# Side-chain preferences of a minibinder against ribosomal protein L23

The target is archaeal L23, a protein of the large (50S) ribosomal subunit. Its binding site offers two stretches of β-strand, one near the N-terminus and one toward the C-terminus, bordered by lysine-rich loops.

Target sequence: MLPKIVASKKQSTSLSKRQIIVSIKNTEKAVRQLEGQNILTFIIDNKAKKENMKNILIKEFKAEPIKITIEINRQGKKIARVKLKDVDAARNLAMKFGIV

Starting minibinder, 89 residues: QERDFEITYDEKNGTYTLEAASPKAEEVVEELQKLESPMDLDEMLQNIVRVFFEKFPDIDEGLSFEYDDDDEEEIIKLIKKLLYLIINN

This is the structural model for those sequences.
Amino acid sequence: MLPKIVASKKQSTSLSKRQIIVSIKNTEKAVRQLEGQNILTFIIDNKAKKENMKNILIKEFKAEPIKITIEINRQGKKIARVKLKDVDAARNLAMKFGIV
Amino acid sequence: QERDFEITYDEKNGTYTLEAASPKAEEVVEELQKLESPMDLDEMLQNIVRVFFEKFPDIDEGLSFEYDDDDEEEIIKLIKKLLYLIINN
């Protein structure tokens, strides 16, 4: 009768696809955060979760995250900000993605 | 009048239901229904953020909504806050 929206409490996302990371933000702000705070900023798939990002970083890029923060921006894109344990790891990943 | 939205949890099915409890809220829920049906709270929040930015296109360009997708209470709290802002502005 009244309109309603129903959603699970939490859905485990089985992303068998390789495209969890859409791109890396290379804005002036993102570069400053990389160099000053050891933070990489990713645009990720809207269905991706913090756990998916952690798994990729550790297993594929051999980079251990200290903290992963999720946000949604004005364009409706999901953003993951990842602070890495080893300072050189953030710069090394940036080089792999062609930001530097 | 005291409530525009009701969010209830069904422990048996593990689902949250967002319902409109006022005419203003009905309009918001109908707009949410036009978007892809959310699989979980995270997607429900994403849809609400989209409606929020559609209704307030001139708001601070740097504004974004940060959260921990493992923290159910945080997501619910943010949902309620955004719905309140949508209704009352």

The binder's second strand pairs with the target backbone from I5 to K9, and its third strand with target I70 and I72. Its second helix lies against target K49, I72 and K78. All structures and outcomes here are computed, and none has been checked by experiment. Each design makes replacements in the template, the best sequence so far, which is initially the starting minibinder.

## The second helix and the flanking strands

The first design combines D42L, Q46M and R50A in the second helix. Binder D42 forms salt bridges with target K49 and K78, Q46 hydrogen-bonds to the backbone of target N46 and touches I72, and R50 bonds to the backbone of target G76. The modelled interface deteriorates sharply. L42 retains only contact with K49, M46 rests against N46 and I72, and A50 has no lasting partner. Lost polar interactions are the likely cause, though this design cannot show which matter.

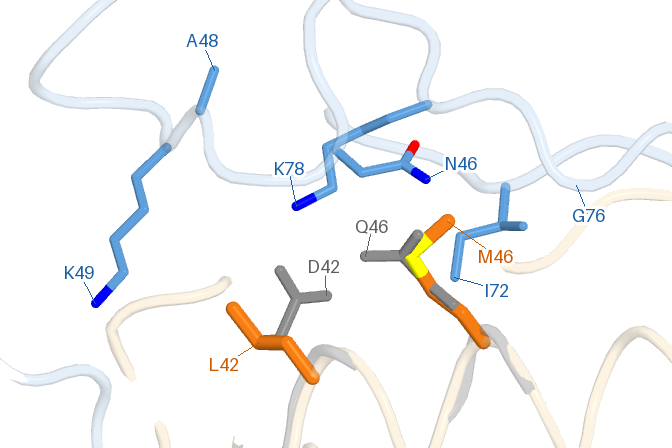
Q46M and D42L near target N46, K49, I72 and K78, with old side chains gray, new ones orange and target residues blue. Each close-up shows one of several predicted models, with close polar atoms joined by dashes; the text goes by what most predictions agree on, which may be fewer bonds.

Next come T15E, Q33E and D40E. Binder T15, in the second strand, touches target V6 and A7; Q33, in the first helix, meets target I5 and the K4 backbone; and loop residue D40 engages target K10, Q11 and K49. Predicted affinity is essentially unchanged. E15 still touches V6, E33 keeps the hydrogen bond to K4, and E40 keeps the K49 salt bridge while shifting its hydrogen bond from the backbone of target Q11 to that of S12. The main interactions apparently survive.

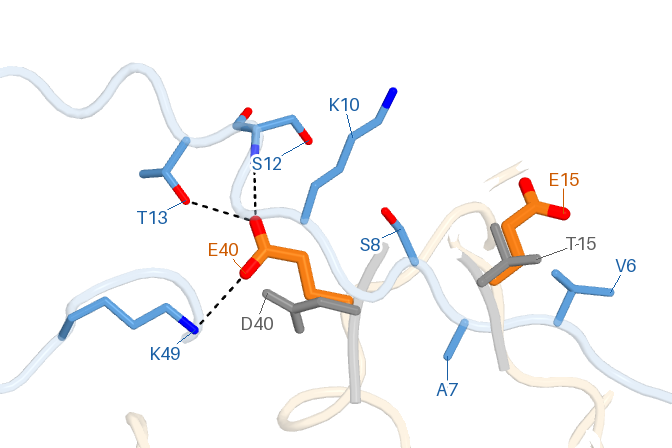
D40E and T15E beside target V6, A7, K10, S12 and K49.

E30D and L32R alter first-helix residues that touch target P3 and I5, respectively, while E66L alters a third-strand residue beside target T69 and the like-charged E71. This design falls far behind in the prediction. The new side chains keep those neighbours, but binder Q33 loses its bond to target K4, and binder P38 leaves target I5 and A7. Placing a charged arginine against hydrophobic I5 may be responsible, although it is not tested alone.

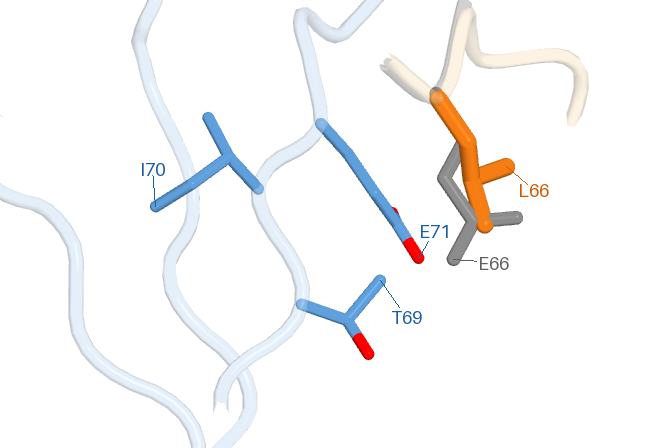
E66L alongside target T69, I70 and E71.

D58G removes a binder loop side chain that has no persistent contact with the target. The result is level with the template in silico. Glycine only grazes target R74, suggesting that this position contributes little.

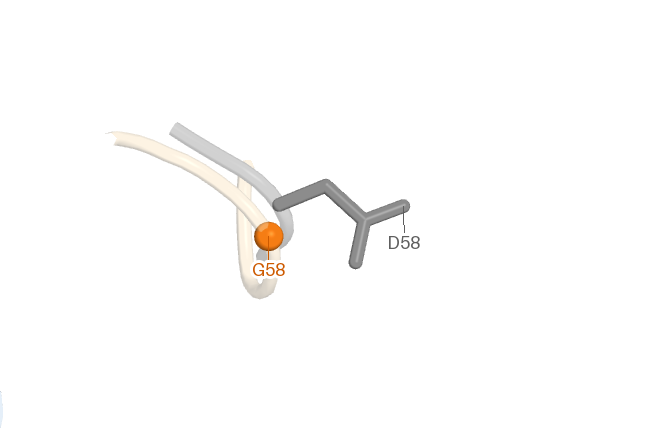
D58G, with no target residue near enough to be drawn.

Q46M alone replaces the glutamine that bonds to the target N46 backbone and leans on I72. The modelled interface holds steady. Methionine lies against target N46, I72 and K78, and binder L45 also reaches I72, so added packing may offset the missing hydrogen bond.

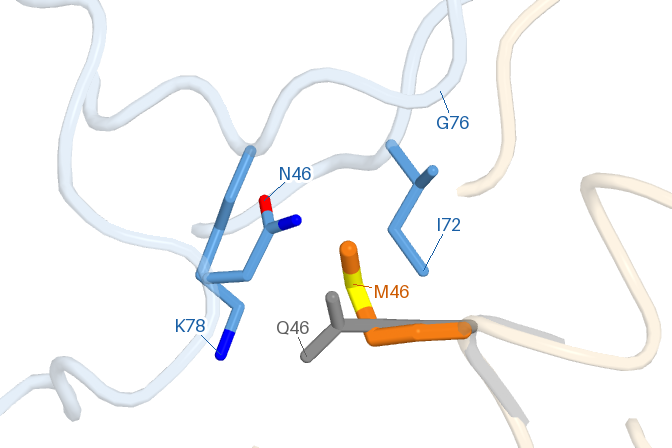
Q46M among target N46, I72, G76 and K78.

D42L alone replaces the aspartate paired with target K49 and K78. It is predicted to destabilize the complex severely, and the binder can no longer be placed reliably. Leucine is similar in shape but cannot balance the lysines' charge. This loss is probably enough to explain the first design's result as well.

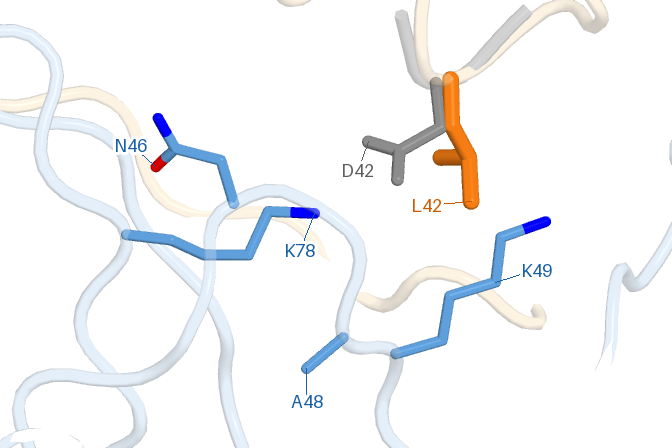
D42L with target N46, A48, K49 and K78.

F53Y adds a hydroxyl to the second-helix ring that rests on target N73 and R74. The design outperforms the starting sequence in silico and becomes the template. Tyrosine keeps the same partners. Elsewhere, binder E66 gains a salt bridge to target R81 and binder D68 packs against target K50, while binder F65 loses its backbone bond to target I72. The contacts of the ring itself do not explain the gain.

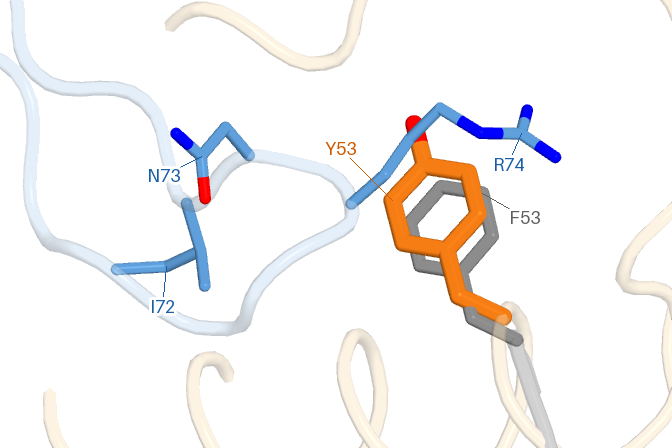
F53Y next to target I72, N73 and R74.

## The N-terminal segment and the lysine-rich rim

On the template now carrying Y53, E30R reverses the charge of a first-helix residue touching target P3. No appreciable change in affinity is expected. Arginine also touches P3, which implies that this contact is indifferent to charge.

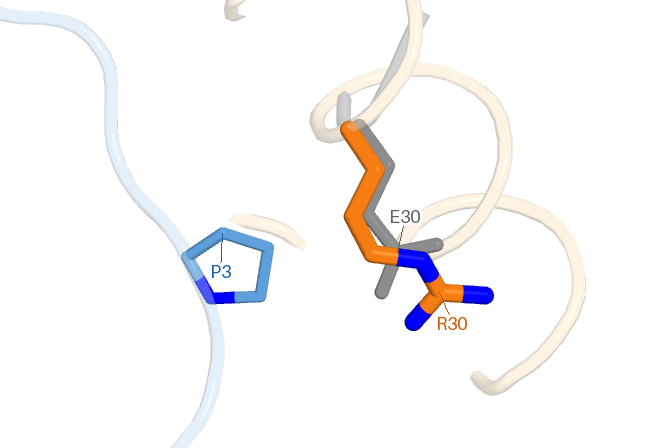
E30R beside target P3.

Binder loop residue D69 touches target K49, K50 and I70 and hydrogen-bonds to the K50 backbone. Its replacement, D69Y, is expected to reduce affinity greatly. Tyrosine reaches further, touching target I68 and bonding to K78 and the A48 backbone, but the K50 bond disappears, as does a bond from binder M39 to target S8. Extra contacts seem a poor substitute for a compact carboxylate among these lysines.

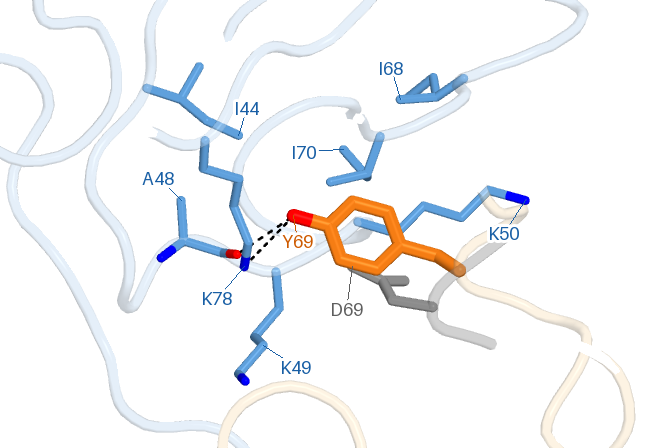
D69Y amid target A48, K49, K50, I68, I70 and K78.

A21K lengthens a binder loop residue that makes no regular target contact. The design comes out about even in the prediction. Neighbouring binder A20 gains a backbone bond to target P3, but the lysine finds no partner, which may be why little changes.

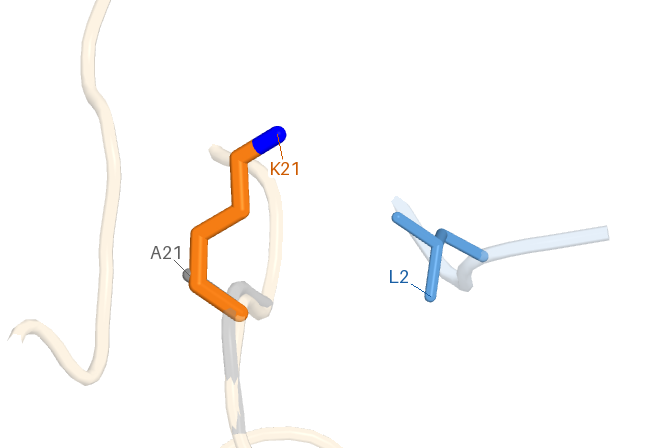
A21K near target L2.

D40G, D68Y and E72S together replace two loop aspartates and a third-helix glutamate, which form salt bridges with target K49, K50 and K9, respectively. The design underperforms heavily in silico, and no dependable binding arrangement emerges. Reduced charge complementarity is a plausible reason, perhaps compounded by glycine's flexibility, but the individual effects cannot be separated.

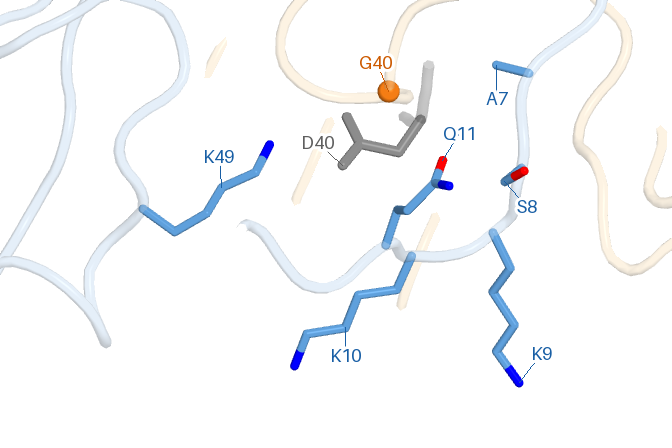
D40G laid onto the template's pose, near target S8, K9, K10, Q11 and K49.

## Backbone pairing and the surface around target I72

M39V shortens a binder loop residue that touches target Q11 and bonds through its backbone to S8. Predicted stability stays about the same, and the template keeps methionine. Valine gives up Q11 but preserves the bonds to S8, so the main chain appears to do the work here.

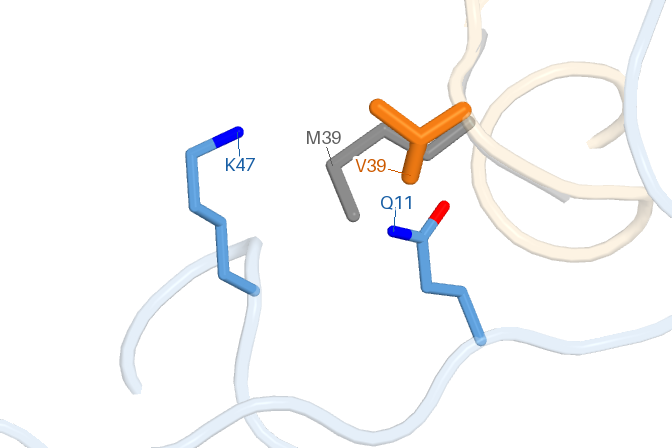
M39V with target Q11 and K47.

G14E adds a side chain where the binder's second strand pairs with the backbone of target K9. The modelled interface neither improves nor deteriorates noticeably. The backbone bond persists and glutamate forms no salt bridge with K9; simply placing an acid near a lysine seems insufficient.

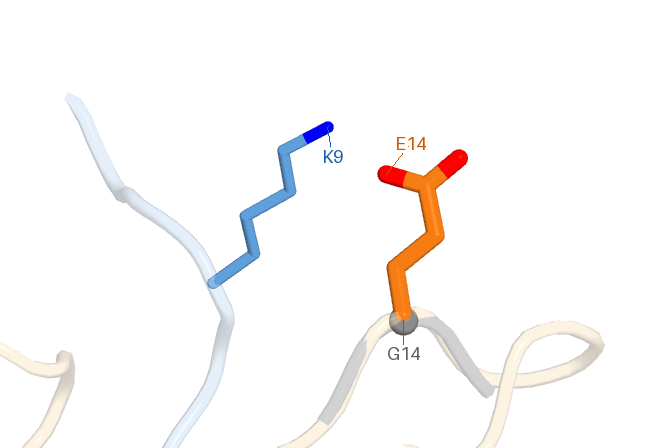
G14E beside target K9.

Just before the third strand, S64V replaces a serine that only brushes target E71. This design comes out behind in the prediction. Valine presses more closely on E71, while binder E66 loses contact with it. A branched, nonpolar group probably suits that carboxylate less well than a small hydroxyl does.

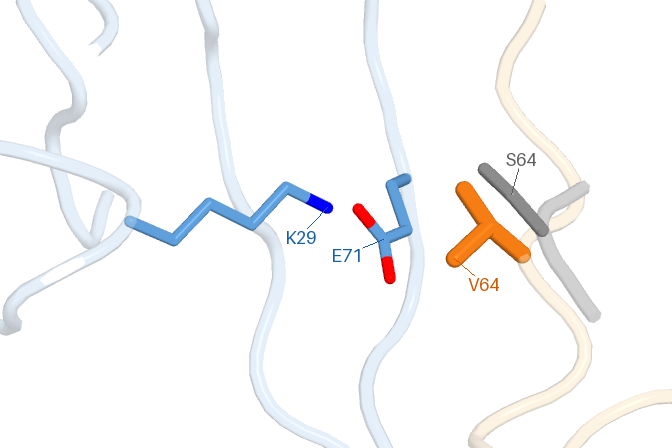
S64V near target K29 and E71.

Another design joins M39V with V49I and the reversion Y53F. In the template, M39 meets target S8 and Q11, second-helix V49 touches target I72, and Y53 lies on target N73 and R74. The combination is predicted to stabilize the complex, and all three replacements enter the template. I49 stays on I72, F53 keeps the ring's contacts, and V39 retains the S8 bonds. Binder F65 regains its backbone bond to I72 and binder Q46 adds a bond to target N46, although the links to target G76 and R81 are lost. Since M39V alone is neutral and tyrosine earlier outperforms phenylalanine, fuller hydrophobic packing by isoleucine is an attractive explanation, but no design isolates it.

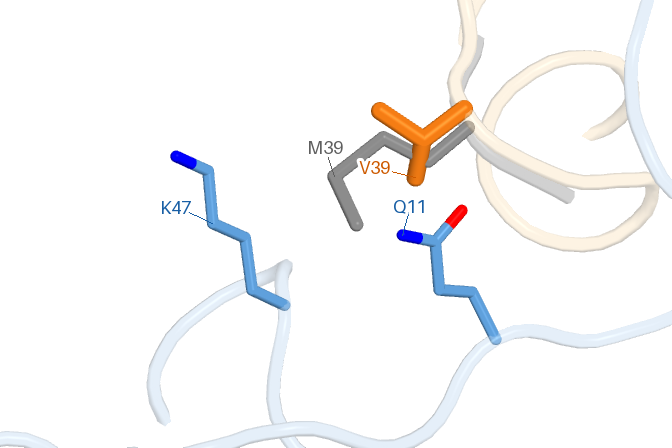
M39V in the combined design, with target Q11 and K47.

R3Y, E61P and D69E all fall in binder loops. R3 has no stable target contact, E61 skims target R74, and D69 sits against target K49 and K50, bonding to the latter's backbone. The modelled interface deteriorates. Y3 and P61 engage the target no more than their predecessors, while E69 keeps the K50 bond and adds a salt bridge to target K78. Binder D42 loses some packing against K49, but the contacts give no clear explanation and single out no replacement.

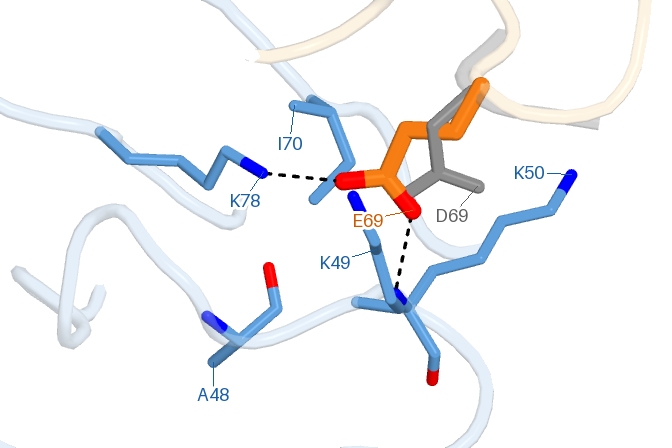
D69E among target A48, K49, K50, I70 and K78.

## The interface as a whole

The best design is the one produced by M39V, V49I and Y53F. Because position 53 returns to phenylalanine, it differs from the start only by M39V and V49I.

Its sequence: QERDFEITYDEKNGTYTLEAASPKAEEVVEELQKLESPVDLDEMLQNIIRVFFEKFPDIDEGLSFEYDDDDEEEIIKLIKKLLYLIINN

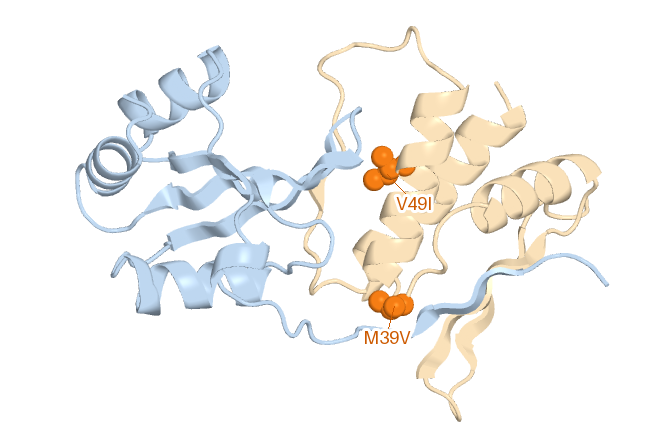
The whole complex, with the target pale blue, the binder pale orange and side chains that differ from the start as orange spheres.

The predictions favor a binder that pairs its backbone with both target strands and meets the surrounding lysines with acids. Binder G14, Y16, L18, V39 and L41 hydrogen-bond along the target's N-terminal segment, while binder F65 and Y67 pair with target I72 and I70. The clearest side-chain preferences are aspartate at binder position 42, bridging target K49 and K78, and aspartate at 69, against the target K50 backbone. Acids at binder positions 40, 68 and 72 are supported only as a group, with glutamate tolerated at 40.

Among the binder's packing positions, the predictions favor an aromatic ring at 53 against target N73 and R74 and, less certainly, isoleucine at 49 against target I72 and leucine at 32 against target I5. Small, polar serine is preferred to valine at 64, whereas positions 14, 21, 30, 39, 46 and 58 tolerate the single replacements tried. The changes to avoid most, by these predictions, are those that trade a lysine-facing aspartate for a hydrophobic or bulky residue, even one that makes more contacts.